# Mutations in a minibinder against a spider helitron helicase-like protein

Target, a helitron helicase-like domain-containing protein from Araneus ventricosus: MAILRKLGKPDLFLTFICNPSWSEILNCMEGVQRPEDRPDIIIHVFNMKLKELLEDICKHGIFGTVLAYIYVIEFQKRGLPHAHILLTLDSESKKFVQKIILTSL

Starting binder, 73 residues: QRVILGYTTDEELEEEMKKEEKEADENGGPVIYLFVIFDEDDTPEERKEKIERGKIAKPALTAWLNEQQKRAQ

Modelled complex:
Amino acid sequence: MAILRKLGKPDLFLTFICNPSWSEILNCMEGVQRPEDRPDIIIHVFNMKLKELLEDICKHGIFGTVLAYIYVIEFQKRGLPHAHILLTLDSESKKFVQKIILTSL
Amino acid sequence: QRVILGYTTDEELEEEMKKEEKEADENGGPVIYLFVIFDEDDTPEERKEKIERGKIAKPALTAWLNEQQKRAQ
Repeated sequence: MAILRKLGKPDLFLTFICNPSWSEILNCMEGVQRPEDRPDIIIHVFNMKLKELLEDICKHGIFGTVLAYIYVIEFQKRGLPHAHILLTLDSESKKFVQKIILTSL
Repeated sequence: QRVILGYTTDEELEEEMKKEEKEADENGGPVIYLFVIFDEDDTPEERKEKIERGKIAKPALTAWLNEQQKRAQ
């Protein structure tokens, strides 16, 4: 709602959801700890991965040129974070993003 | 699947977000939901271009997730 009005006319909406079974989280567990026992590790790893995702979208152009983006982080009932990301893509790159993305993969 | 592609509008987006949260809570869910957003002012050609962008964006995100997993090993 408010996030949509702030960005204007977005093209893509992504929800990036924390997976508590990520190896980066599990590798930090000690003894019999479970991810739900360590929200500090969950939040840290999630923020790290979110930053990498946003950098790849914006710097490496996996969708083409991004004109603007905004995100918010929210927490589910189980305390797991997720990010809601809205993106506006450059209108000129929209016609050629297919070729650029396929070539980079 | 770790990336779910969908299509929505500004008006329906909040309802889609609620479904994502409920589905993720119940089933462990996918890692990324990706929605292409249609605008009421889109021409038929613009809608077709948005649909094609979604078809390209999903495998790009899947490749990104796979690369992240390899780097974590």

The site centred on the target strand from D11 to I17, which paired with the binder's second strand through backbone hydrogen bonds. The binder's first helix lay against target F13, T15 and H84. Its second helix covered a largely hydrophobic surface including target L14, F16, F63, L89 and I101, bordered by charged residues.

All structures and changes in binding were computed, not measured. Each mutant was built on the running best, initially the starting binder, and compared with it.

## R53E

Binder R53, in the second helix, packed against target L89 and K94 and hydrogen-bonded to the K94 backbone. In comparison to the running best, the binder carrying R53E showed a predicted loss of affinity. The glutamate formed a salt bridge with target K94 but no longer reached L89. The charge pair apparently did not repay the lost packing and backbone bond.

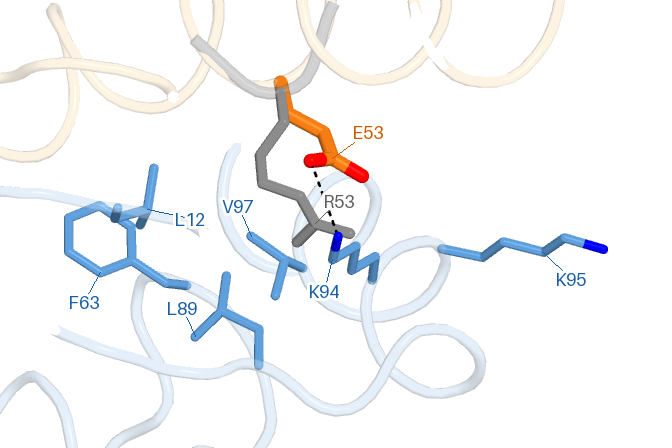
R53E near target L89 and K94, with the old side chain gray, the new one orange and target residues blue. Only one of the repeated predictions is pictured each time, with dashes for its possible hydrogen bonds; some don't hold up in repeat predictions, and the text doesn't count them.

## L13V/Q68N

Binder L13, in the first helix, rested on target L4 and F13, while Q68, in the second, hydrogen-bonded to target E52. Introducing L13V/Q68N brought a decline in predicted binding. Valine kept the same partners, and asparagine bonded to target K49 as well as E52. These contacts did not explain the decline.

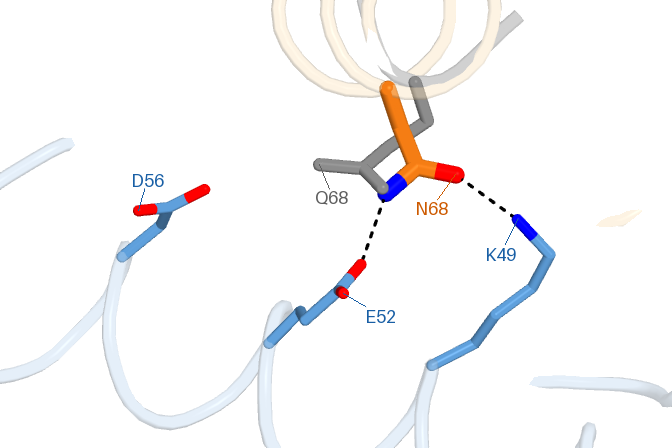
Q68N beside target K49, E52 and D56.

## L13T/E14F

Binder L13 lay against target L4 and F13, and its neighbour E14 only grazed target M1. Per the model, L13T/E14F probably impaired recognition of the target. The new phenylalanine packed on target F13 and H84, but threonine made no stable contact. Binder M17 also lost target H84, and binder E20 lost its bond to target T15. The aromatic ring may have replaced existing packing more than it added any.

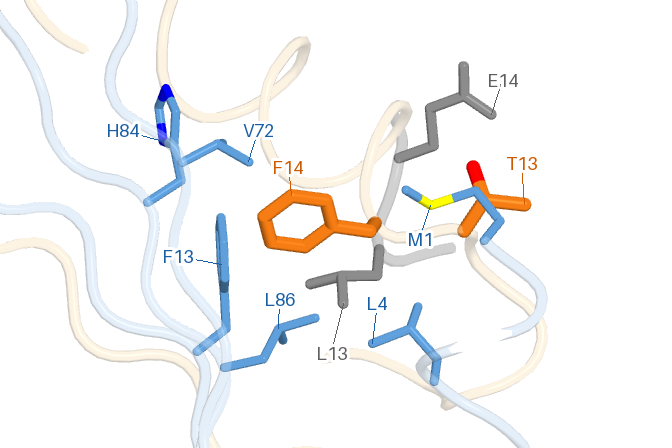
L13T/E14F near target L4, F13 and H84, with the old binder laid onto the new pose.

## E14Q/F35L

Binder E14 lay at the margin of the site, whereas F35, in the paired strand, met target F13 through both backbone and side chain. E14Q/F35L gave what was likely a poorer binder in the prediction. Glutamine had no lasting contact, and leucine kept both interactions. Leucine may have covered the target's ring less fully, although its effect was not isolated.

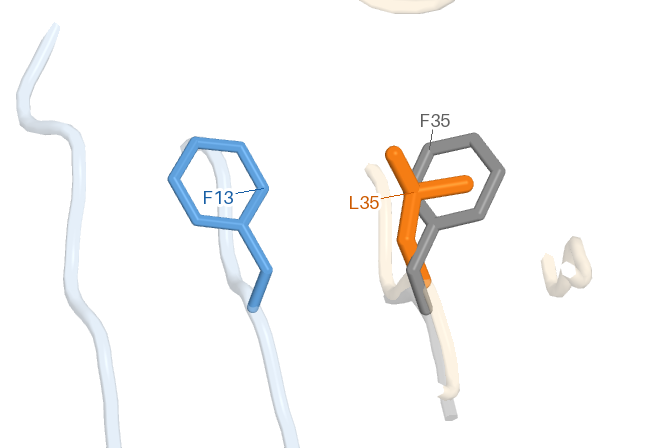
F35L against target F13.

## M17R

Binder M17, in the first helix, packed against target F13 and H84. As a variant of the running best, M17R was predicted to be a weaker binder. Arginine found no steady partner, suggesting that a charged side chain was a poor substitute for methionine against these rings.

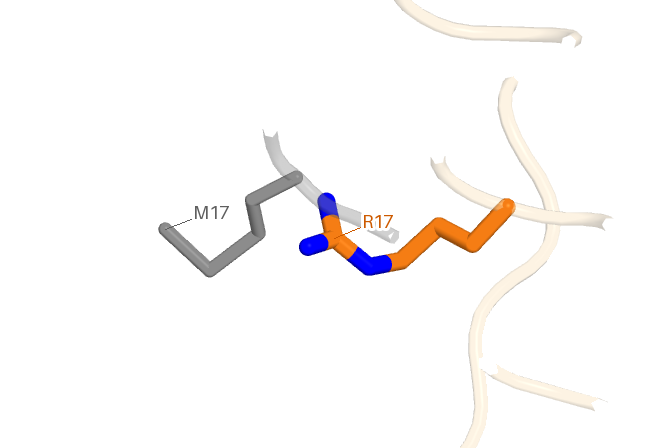
M17R, with the old binder laid onto the new pose and no target residue close enough to be drawn.

## E20T

Binder E20, further along the first helix, hydrogen-bonded to target T15. Relative to the running best, the binder carrying E20T showed a gain in predicted affinity. Threonine kept the bond and also packed against T15, while binder L13 reached target L86. A short side chain with a hydroxyl and a methyl plausibly fitted here better than a long acid. The mutation was carried forward.

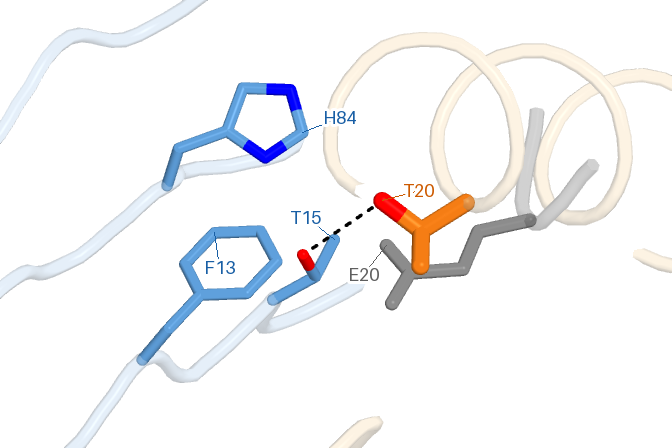
E20T near target F13, T15 and H84.

## L34A/R53F

Binder L34, in the paired strand, packed on target L14. Binder R53 lay against target L89 and K94, close to the lysine's like charge. Introducing L34A/R53F produced an improvement in modelled binding. Alanine made only slight contact, but phenylalanine kept L89 and K94 and added target L12 and F63. Filling this hydrophobic patch and removing the repulsion could have helped, although neither mutation was tested alone. Both were retained, despite binder T20 losing its bond to target T15.

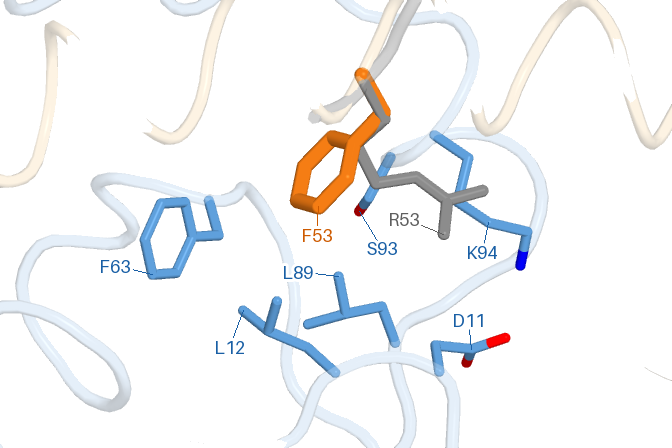
R53F among target L12, F63, L89 and K94.

## A57V/A60I

In the binder's second helix, A57 touched target F63 and A60 touched target I101. Per the model, A57V/A60I probably enhanced recognition of the target. Valine added target L12, isoleucine added I62 and F63, and binder F53 now reached target Q98. Together, the larger side chains seem to have filled hydrophobic space that the alanines had left open. This mutant became the running best.

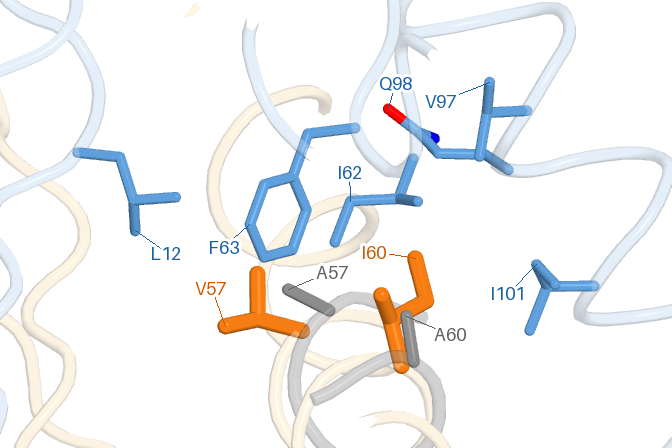
A57V/A60I against target L12, I62, F63 and I101.

## L13M/V36Y

Binder L13 packed on target F13, and V36, in the paired strand, just brushed target D11 and L12. L13M/V36Y yielded what was likely a far poorer binder in the prediction. Methionine added target L86, and tyrosine packed on D11 and L12 and hydrogen-bonded to target K94. However, binder I37 lost target L12, and binder E49 lost its salt bridge with target K95. The bulky tyrosine may have disturbed its neighbours, but the methionine could also have contributed.

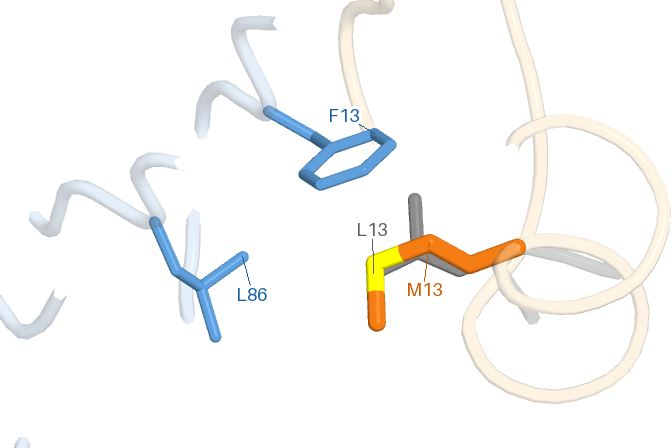
L13M beside target F13 and L86.

## F53Y

Binder F53 sat among target L12, F63, L89, K94 and Q98. As a variant of the running best, F53Y was predicted to be about equally effective. Tyrosine kept L89 and K94 and hydrogen-bonded to the F63 backbone, but gave up the remaining packing. The polar gain may have balanced that loss, and phenylalanine stayed in place.

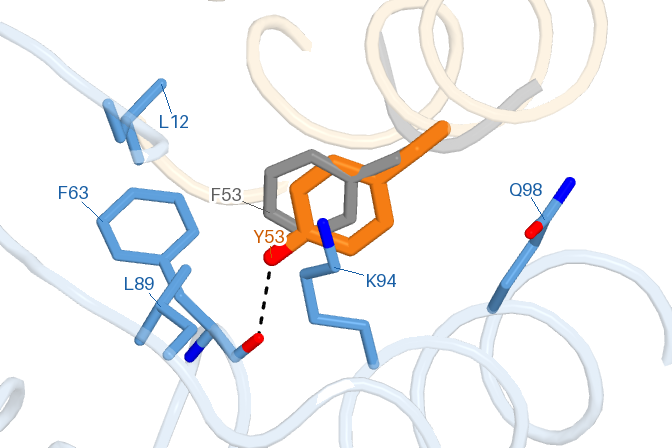
F53Y among target L12, F63, L89, K94 and Q98.

## L13G/V36F

Binder L13 rested on target F13, and V36 lay lightly against target D11 and L12. In comparison to the running best, the binder carrying L13G/V36F showed a large predicted loss of affinity. Glycine made no steady contact, while phenylalanine packed on L12. Binder V31 and I37 lost packing on target F16 and D11, respectively. Glycine could have loosened the helix, and the new ring could have unsettled the strand.

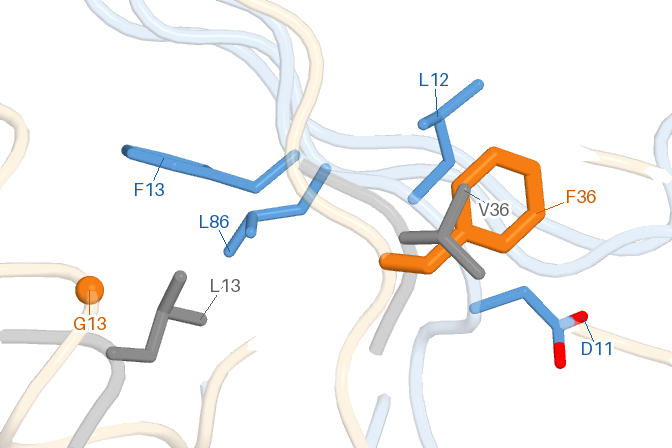
L13G/V36F near target D11, L12 and F13.

## V31T

Binder V31, in the loop before the paired strand, packed on target F16 and shared a backbone hydrogen bond with target I17. Introducing V31T caused essentially no shift in predicted binding. Threonine, similar in shape to valine, kept both contacts, so a hydroxyl appeared tolerable here. The running best was unchanged.

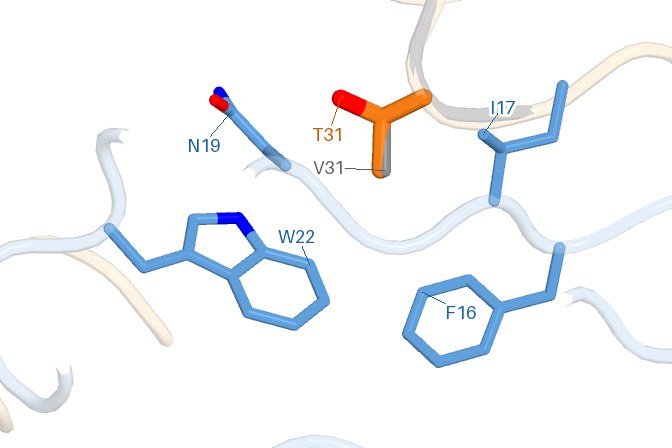
V31T beside target F16 and I17.

## I37L/L61W

Binder I37 packed along target P10 to F13 and bonded to the D11 backbone, while L61, in the second helix, touched target F63. Per the model, I37L/L61W probably impaired recognition severely. Leucine lost target L12, tryptophan added target L14 and L53, and binder Q68 lost its bond to target E52. The large indole may have displaced the helix, or leucine may have suited the strand less well than β-branched isoleucine.

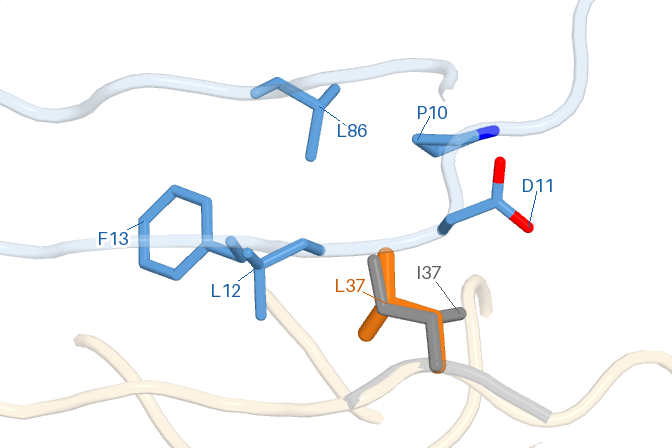
I37L along target P10, D11, L12 and F13.

## I32D/E52D

Binder I32, in the paired strand, packed on target F16, and binder E52 made only glancing contact with target Q98 and L102. I32D/E52D gave what was likely a much poorer binder in the prediction. Binder D52 remained peripheral. D32 bonded to the backbone of target I17 but no longer packed on F16, and binder V31 lost its contacts with both. A charge beside this aromatic residue was a plausible, though not isolated, cause.

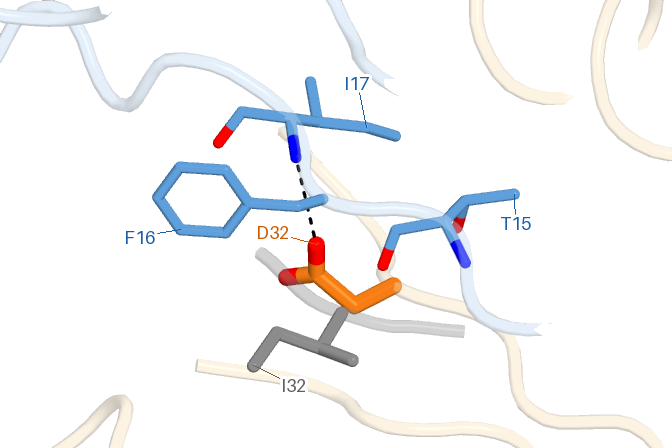
I32D near target T15, F16 and I17.

## I56V

Binder I56, in the second helix, packed against target Q98, I101 and L102. As a variant of the running best, I56V was computed to bind about equally well. Valine reached the same residues, suggesting that the extra carbon was dispensable. The mutation was not carried forward.

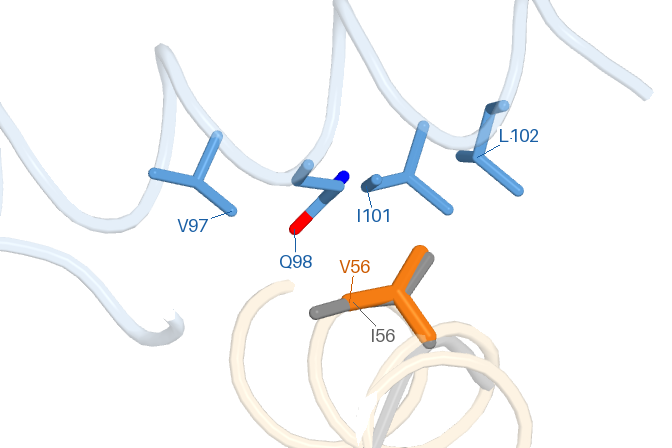
I56V against target Q98, I101 and L102.

## M17L/V36P

Binder M17 packed on target F13 and H84, and V36 skimmed target D11 and L12. Relative to the running best, the binder carrying M17L/V36P showed a large loss of predicted affinity. Leucine kept methionine's partners and proline packed on L12, but binder V31 lost target F16. Proline restricts the backbone and lacks an amide hydrogen, so it may have distorted the paired strand, although it was not tested alone.

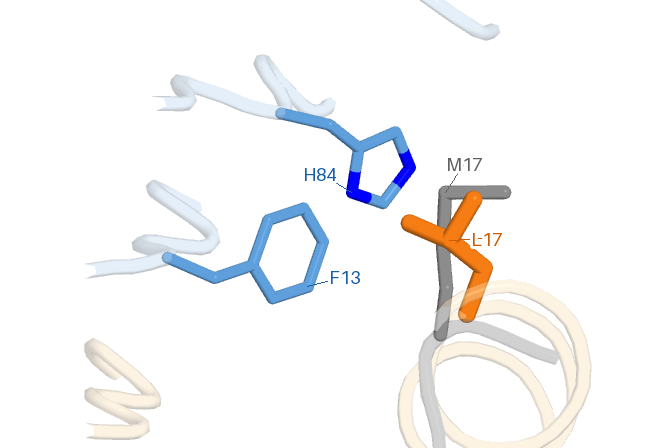
M17L against target F13 and H84.

## The best design and what the target favors

The best design carried E20T/L34A/R53F/A57V/A60I and was predicted to bind far better than the starting binder, with a confidently modelled interface.

Final sequence: QRVILGYTTDEELEEEMKKTEKEADENGGPVIYAFVIFDEDDTPEERKEKIEFGKIVKPILTAWLNEQQKRAQ

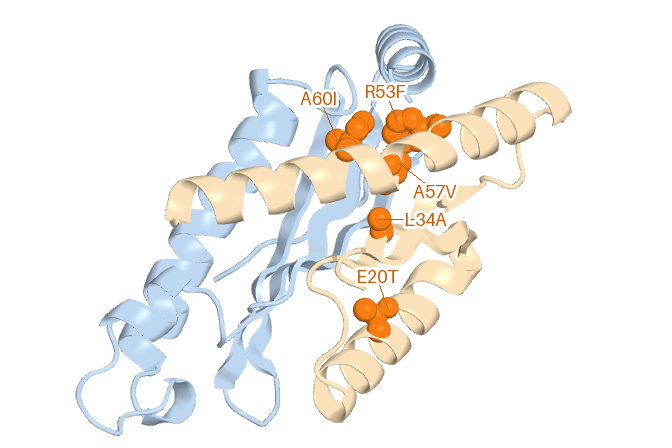
The final complex, with the target pale blue, the binder pale orange and side chains that differ from the start as orange spheres.

The predictions favored strand pairing flanked by close hydrophobic packing. Binder V31, Y33, F35 and I37 made the backbone bonds to target I17, T15, F13 and D11, while binder I32 covered target F16. Threonine served as well as valine at binder position 31.

On the binder's second helix, the favored set was an aromatic residue at 53, valine at 57, isoleucine at 60, and isoleucine or valine at 56. These covered target L12, I62, F63, L89 and I101. Binder W64 packed on target F16 and L53 and bonded to D56, but was never varied. Polar contacts bordered this core, joining binder E49 to target K95 and binder Q68 to target K49 and E52. On the first helix, the predictions favored keeping L13 and M17 against target F13, with threonine preferred to glutamate at 20.

Arginine at binder position 17 and glutamate at 53 were each disfavored alone. Every mutant that replaced binder L13, put an aromatic residue or proline at 36, placed aspartate at 32 or carried I37L/L61W also fared worse, though always as a pair of mutations. New contacts often failed to improve predicted binding when existing packing was lost with them.